# Nanobody mutants against a DUF3892 protein

The target is a DUF3892 domain-containing protein from Mycobacteriaceae.

Target sequence: MRYQIIARRMSPPASREYTHIAAVQYRSGAVATCTREEMVLLLELGNTAFVQGANHQSEVAVFEVNGVKYLRTHADGYWDDNLLSLPTF

Starting nanobody, numbered sequentially along the chain: QLQLQESGPGLVKPSETLSLTCTVSGGSIITDLVVYGWIRQPPGKGLEWIGHIFYSGSAGYEPSLENRVTISVDTSKNQFSLKLSSVTAADTAVYYCARLSYSETRPHRGQGTLVTVSS

Predicted structure:
Amino acid sequence: MRYQIIARRMSPPASREYTHIAAVQYRSGAVATCTREEMVLLLELGNTAFVQGANHQSEVAVFEVNGVKYLRTHADGYWDDNLLSLPTF
Amino acid sequence: QLQLQESGPGLVKPSETLSLTCTVSGGSIITDLVVYGWIRQPPGKGLEWIGHIFYSGSAGYEPSLENRVTISVDTSKNQFSLKLSSVTAADTAVYYCARLSYSETRPHRGQGTLVTVSS
């Protein structure tokens, strides 16, 4: 499955750090919500996810730091963290 | 050690409901941060995702199947299941169940079961 990520939840709510993304809204049809950990499971199960920018798509990948798995986006071989550009919910 | 086994009828008539069960052995289905999925491979085609369900009961389905498919978990039987209604010949495929927990590095997948839709 290929999912579009359309919104982010931050914990704490005002954070601008990718490490503080707590949940996402995603779709490939109907909109659904899952936690960061649940989205990591979907990606590791073999699904793909992206963030739609104005002129390109950024791919969502799992990024691990000190045994903790996070969500980041990249495009053209670089991390761009476009999850942080999404509306909050 | 952890193993998944698909079970259910190999032949289903058109317009009826395809019903499959995946039995998990060598591990508990009652585990936080786990996802269950169903995948199929029609003859001569690639793998197609059907959908997923989390332990919480939250599910997501392939949009083209969304109105015909239900995935559910039965914790008392250590099973999860697939129901696909109103089947046609296009639903003939090998069906695979899959499971991944957050602590694991790769998913577990069943051997697959062929389901043929024919009158």
């Amino acid at each position: 499955m290929r999912y579009q990520i359309i919104a982010r939840r931050m914990s704490p709510p005002a954070s601008r750090e990718y490490t503080h993304i707590a949940a996402v809204q995603y779709r490939s049809g109907a909109v659904a919500t899952c936690t960061r950990e649940e989205m990591v499971l979907l990606l590791e199960l073999g699904n793909t996810a992206f963030v739609q920018g104005a002129n390109h798509q950024s791919e969502v990948a799992v990024f691990e730091v000190n045994g903790v798995k996070y969500l980041r986006t990249h495009a053209d071989g670089y991390w761009d963290d476009n999850l942080l550009s999404l509306p909050t919910f | 050690q952890l193993q998944l086994q698909e079970s259910g009828p190999g032949l289903v008539k058109p317009s009826e409901t395809l019903s499959l069960t995946c039995t998990v052995s060598g591990g508990s289905i009652i585990t936080d941060l786990v996802v269950y999925g169903w995948i199929r491979q029609p003859p001569g085609k690639g793998l197609e995702w059907i959908g997923h369900i989390f332990y919480s009961g939250s599910a997501g389905y392939e949009p083209s199947l969304e109105n015909r498919v239900t995935i559910s978990v039965d914790t008392s039987k250590n099973q999860f299941s697939l129901k696909l209604s109103s089947v046609t010949a296009a639903d003939t495929a090998v069906y695979y169940c899959a499971r991944l927990s957050y602590s694991e590095t790769r998913p577990h997948r069943g051997q697959g079961t062929l389901v043929t839709v024919s009158s």

All structures and effects on binding here are computed predictions, not measurements.

## 1. V34T and S101N

The binder's V34 (CDR1) and S101 (CDR3) only graze L41 on a target helix. What happens when they become threonine and asparagine?

The pair is predicted to be very helpful, and this mutant becomes the best design so far. Both new residues still just graze L41, so contacts do not explain the gain. They may instead favor a suitable loop shape.

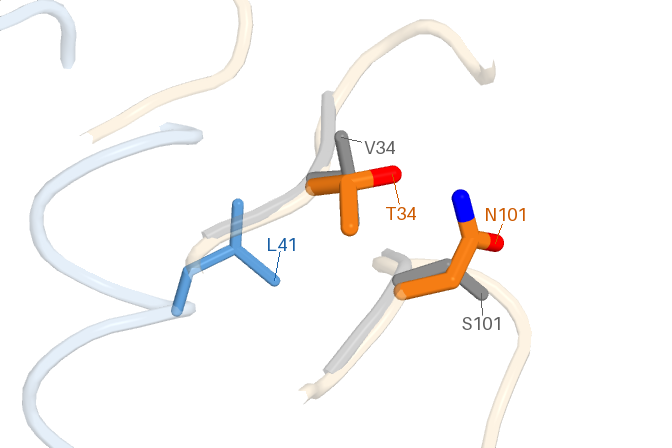
V34T and S101N beside target L41, with old side chains gray, new ones orange and target residues blue. Only one of the repeated predictions is pictured each time, with dashes for its possible hydrogen bonds; the discussion ignores those that don't recur across predictions.

## 2. G60A, Y61L and Y102F

In CDR2, G60 brushes target M1, and Y61 brushes M1 and S28. CDR3's Y102 rests on target E37, V40, L41 and K69. How does changing all three affect the best design so far?

It is predicted to be very harmful, and the changes are dropped. No reliable binding pose emerges, so the lost hydroxyl at 102 cannot be separated from the CDR2 changes.

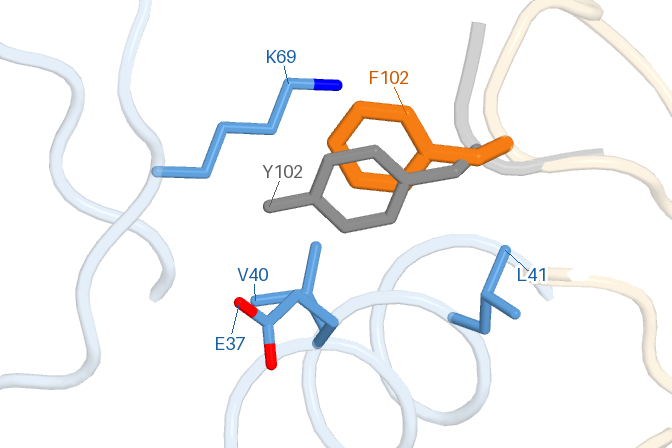
Y102F with target E37, V40, L41 and K69.

## 3. L33Y and F54L

CDR1's L33 lies against target E37, and CDR2's F54 against target E38 and L42. What if the first gains a ring and the second loses one?

The prediction is that this is harmful, so neither change stays. Both positions keep their partners, while binder W49 adds target G46 and binder Y55 adds E38 and L41. Despite these extra contacts, leucine may fit less well than phenylalanine, or Y33 may be responsible.

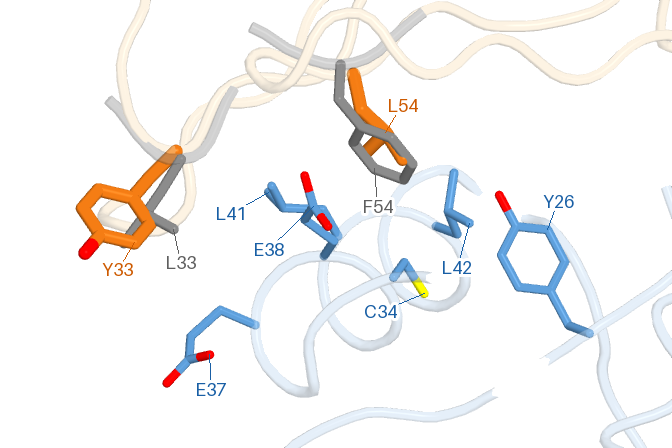
F54L and L33Y with target residues including E37, E38 and L42.

## 4. F54I, Y102F and E104D

Binder F54 covers target E38 and L42, Y102 spans target E37, V40, L41 and K69, and CDR3's E104 skims K69. What do three fairly conservative changes do?

Together they are predicted to be very harmful and are discarded. The binder cannot be placed with confidence. Y102F recurs from mutant 2, which suggests, without proving, that the hydroxyl matters.

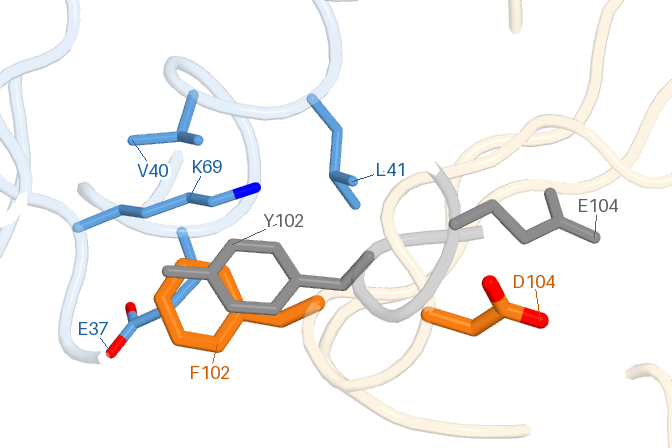
Y102F and E104D near target E37, V40, L41 and K69.

## 5. F54M and A98I

F54 sits on target E38 and L42, while CDR3's A98 scarcely reaches target L45. How do a flexible methionine and a bulkier isoleucine fare?

This mutant is predicted to be very harmful and is set aside. M54 retains its partners, I98 presses on L45, and binder S56 gains a hydrogen bond to target E38. These contacts leave the loss unexplained.

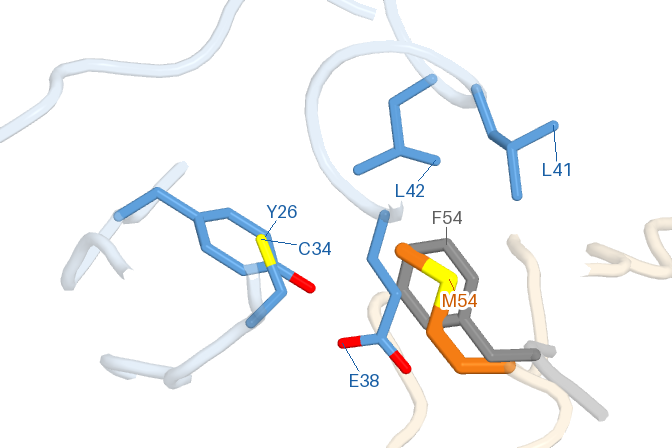
F54M among target Y26, C34, E38, L41 and L42.

## 6. F54Y, L100Y and Y102D

CDR3's L100 meets target L41, E44 and L45, while binder F54 and Y102 hold the same helix around L42 and V40. What follows from two new tyrosines and an aspartate?

The combination is predicted to be very harmful, gives no dependable pose, and is rejected. Aspartate might be repelled by target E37, or either tyrosine might crowd the interface.

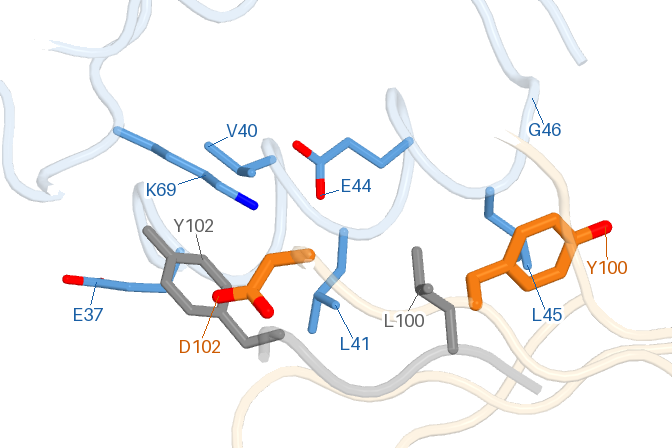
Y102D and L100Y laid onto the earlier design's pose, near target E37, L41, E44 and L45.

## 7. F54H and N101W

Binder F54 contacts target E38 and L42, and N101 lightly touches target L41. What if 54 takes a polar ring and 101 a large one?

These changes are predicted to be very harmful and are not kept. The pose is uncertain. Histidine may suit nonpolar L42 poorly, and tryptophan may lack room.

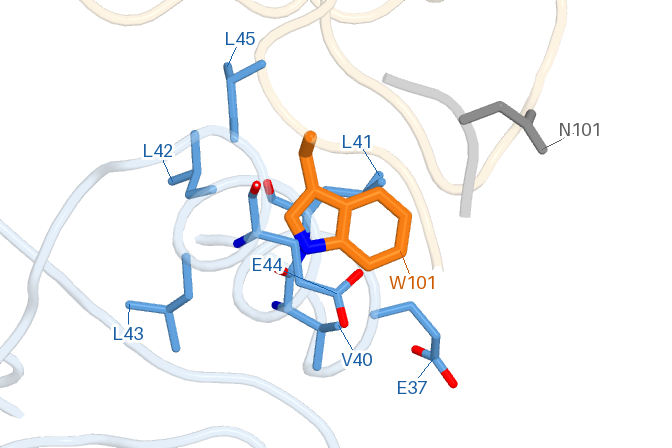
N101W laid onto the earlier design's pose, near target V40, L41 and E44.

## 8. F54V and Y102G

The ring of F54 lies on target E38 and L42, and that of Y102 on target E37, V40, L41 and K69. What does removing both do?

Removal is predicted to be very harmful, so the rings stay. No convincing complex forms, plausibly because valine and glycine cover much less of the helix.

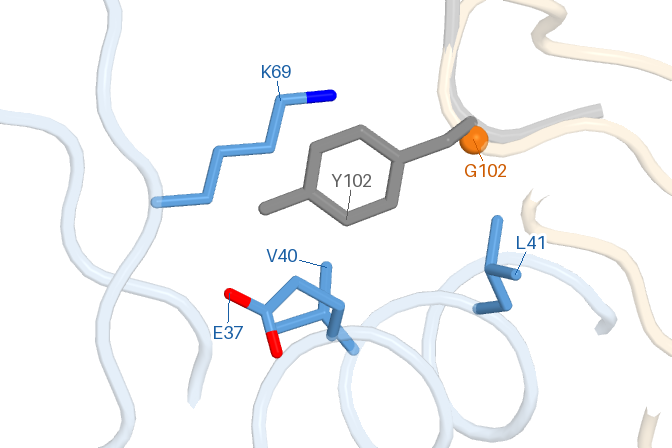
Y102G facing target E37, V40, L41 and K69.

## 9. G60Q and L100A

Binder G60 grazes target M1, and L100 leans on target L41, E44 and L45. What comes of enlarging one and shrinking the other?

The exchange is predicted to be harmless but no improvement, and it is not adopted. A100 keeps only E44, while Q60 hydrogen-bonds to target S28. Binder Y102 and E104 gain hydrogen bonds with target K69, each involving backbone. Binder H52 loses its bond to target Y3, and P63 leaves target S28 and G29. Gains may offset losses.

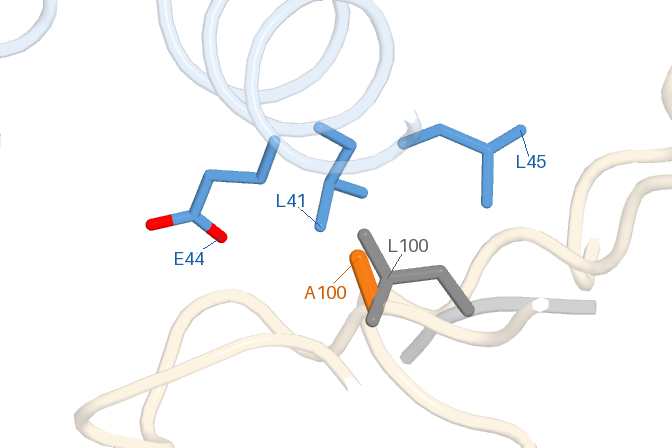
L100A with target L41, E44 and L45.

## 10. V35I and F54Y

CDR1's V35 nestles against target L41 and L45, and F54 against target E38 and L42. How does slightly enlarging each play out?

Small as they are, the additions are predicted to be very harmful and are dropped. There is no trustworthy pose. Space near the target's leucines may be tight, or the hydroxyl may be buried without a partner.

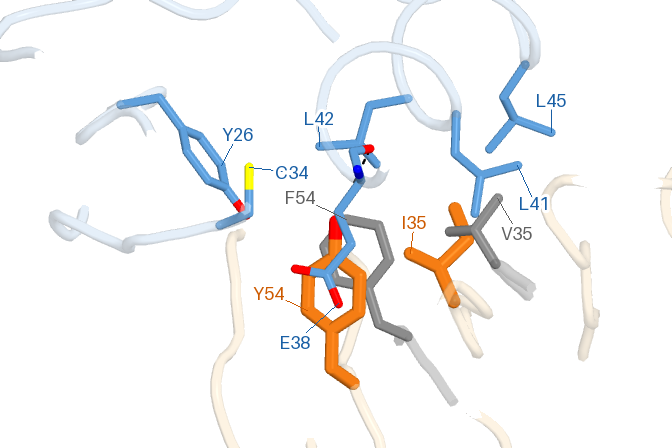
F54Y and V35I near target E38, L41, L42 and L45.

## 11. T34V and A98R

Binder T34 and A98 make glancing contact with target L41 and L45, respectively. What if valine returns at 34 and arginine enters at 98?

The pair is predicted to be harmful, so T34 and A98 remain. V34 still grazes L41, R98 hydrogen-bonds to the backbone of L45, and binder P63 loses target G29. This fits a preference for T34, though neither this mutant nor the first isolates it.

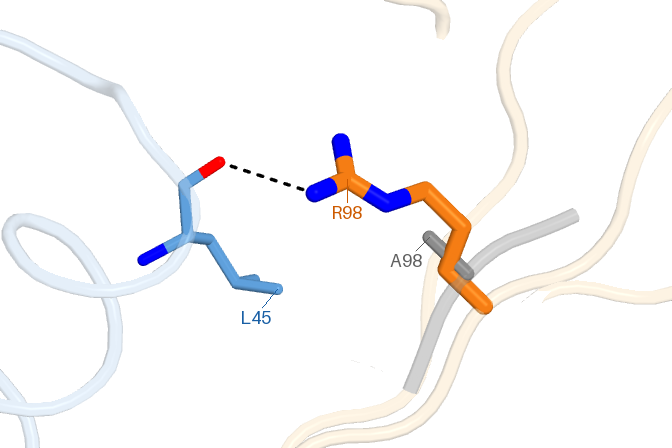
A98R beside target L45.

## 12. S58D, R99L and L100K

CDR2's S58 skims target T33, CDR3's R99 skims target L45, and L100 rests on target L41, E44 and L45. What does altering charge at all three achieve?

It is predicted to be helpful, making this the best design so far. D58 has no stable contact, L99 still skims L45, and binder F54 adds target C34. K100 keeps leucine's partners and forms a salt bridge with E44, despite the target's positive K69 nearby. Lysine's nonpolar stem and charged tip plausibly suit this spot, but the three changes share the credit.

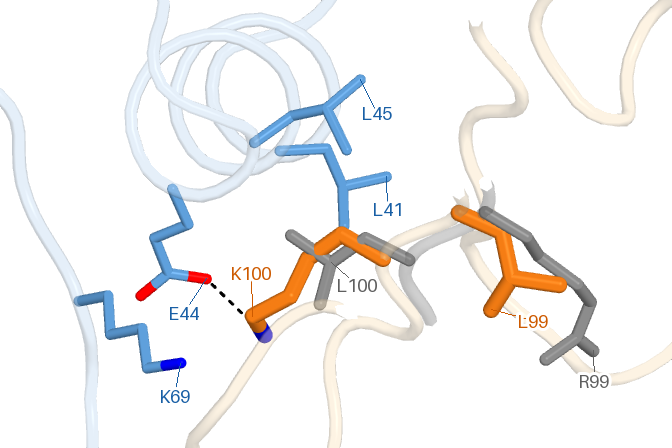
L100K and R99L with target L41, E44, L45 and K69.

## 13. V35M, G60I and Y102L

Binder V35 touches target L41 and L45, G60 brushes target M1, and Y102 covers target E37, V40, L41 and K69. How do three nonpolar replacements compare?

They are predicted to be very harmful and are left behind. With the pose unresolved, crowding at 35 or 60 and loss of the tyrosine are all possible causes.

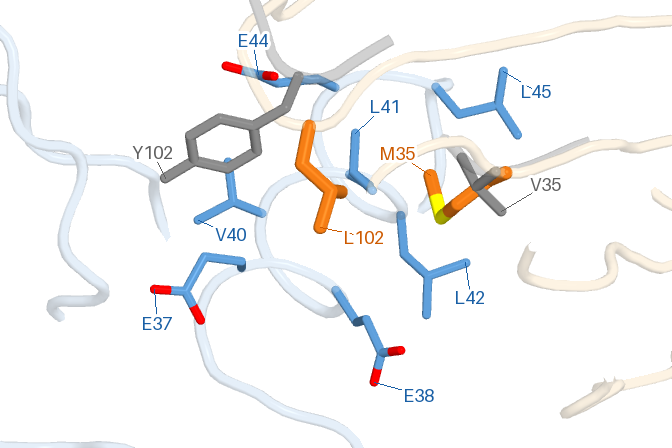
Y102L and V35M laid onto the earlier design's pose, near target E37, V40, L41 and L45.

## 14. T34L, F54V and Y102L

Binder T34 grazes target L41, F54 now meets target C34, E38 and L42, and Y102 spans target E37, V40, L41 and K69. What if all become aliphatic?

The result is predicted to be very harmful and is not retained. No reliable pose appears. As in mutant 8, losing both rings is a likely cause, though L34 may contribute.

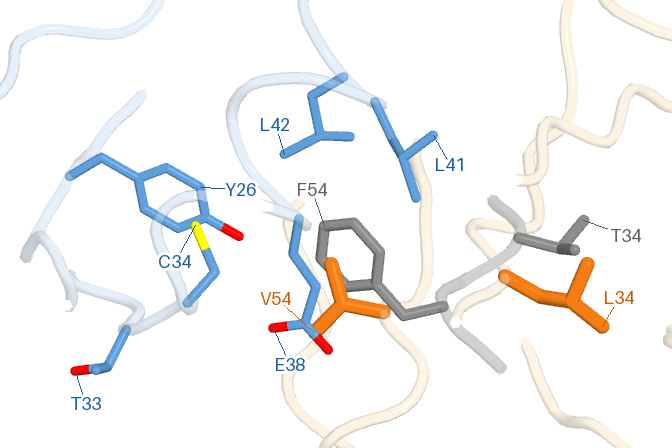
F54V and T34L near target C34, E38, L41 and L42.

## 15. Y55R and L99R

CDR2's Y55 has no lasting target contact, and binder L99 just reaches target L45. What does arginine at both positions do?

The two are predicted to be helpful and join the best design so far. Their contacts are unchanged and do not explain why. Added positive charge might attract the target's acidic helix from a distance. Restoring R99 also shows that L99 is dispensable here.

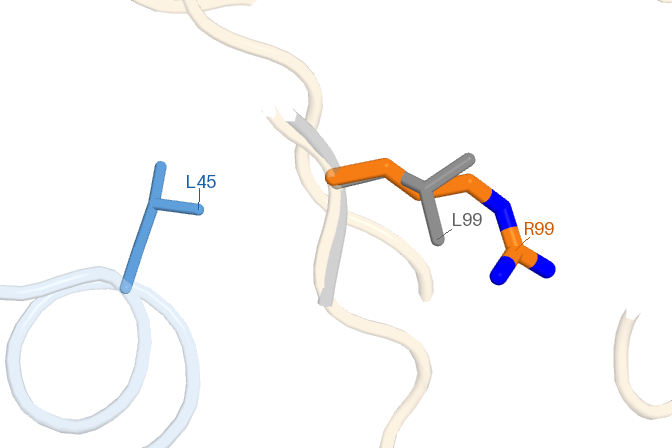
L99R next to target L45.

## 16. L33G, V35A and P107A

Binder L33 rests on target E37, V35 on target L41 and L45, and CDR3's P107 on L45. What is the effect of trimming all three?

Trimming is predicted to be harmless, with no clear gain, so the best design so far stands. A35 keeps L41, G33 only grazes it, and A107 brushes target E44 and L45. The lost packing apparently matters little.

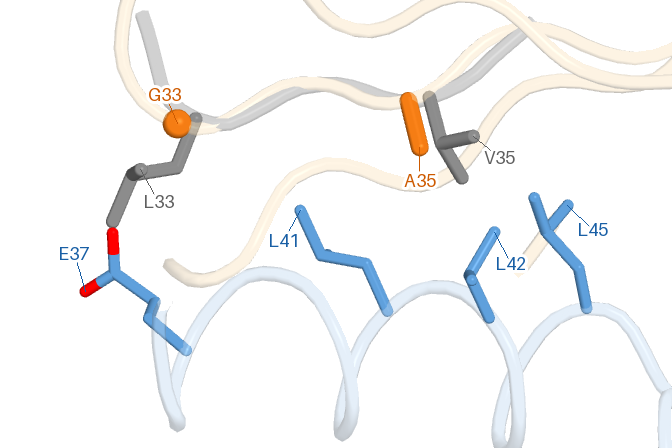
V35A and L33G with target E37, L41, L42 and L45.

## What this target wants

The best design overall carries V34T, Y55R, S58D, L100K and S101N, and its predicted interface is confident and far better than the starting one.

Its sequence: QLQLQESGPGLVKPSETLSLTCTVSGGSIITDLTVYGWIRQPPGKGLEWIGHIFRSGDAGYEPSLENRVTISVDTSKNQFSLKLSSVTAADTAVYYCARKNYSETRPHRGQGTLVTVSS

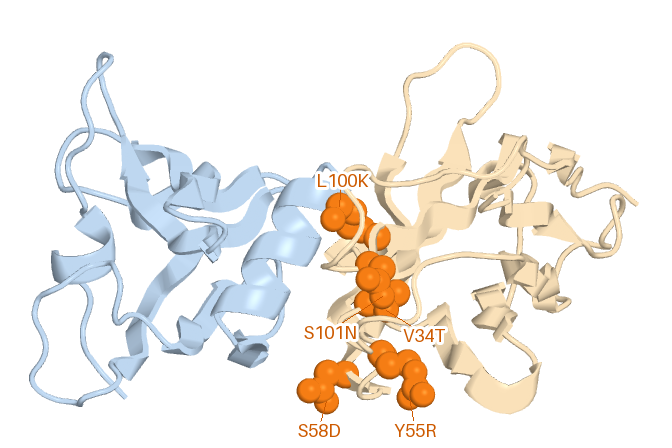
The final complex, with the target pale blue, the binder pale orange and side chains differing from the start as orange spheres.

The predictions favor a binder that covers the target helix from E37 to L45, with phenylalanine at 54 against E38 and L42, and tyrosine at 102 against E37, V40, L41 and K69. Every mutant replacing either fares worse, although none changes it alone. Binder H52 hydrogen-bonds to target Y3 and Y26, while framework W49 and P63 contact target loops; these three are never varied.

At binder position 100, the predictions favor lysine, which lies on target L41 and L45 and pairs with E44. They also favor T34 with N101, and R55 with R99, although these hardly contact the target. Smaller side chains at 33, 35 and 107 appear tolerated. Extra bulk at 35 or 98 occurs only in mutants predicted to be harmful, so it is best avoided, even where it adds a contact.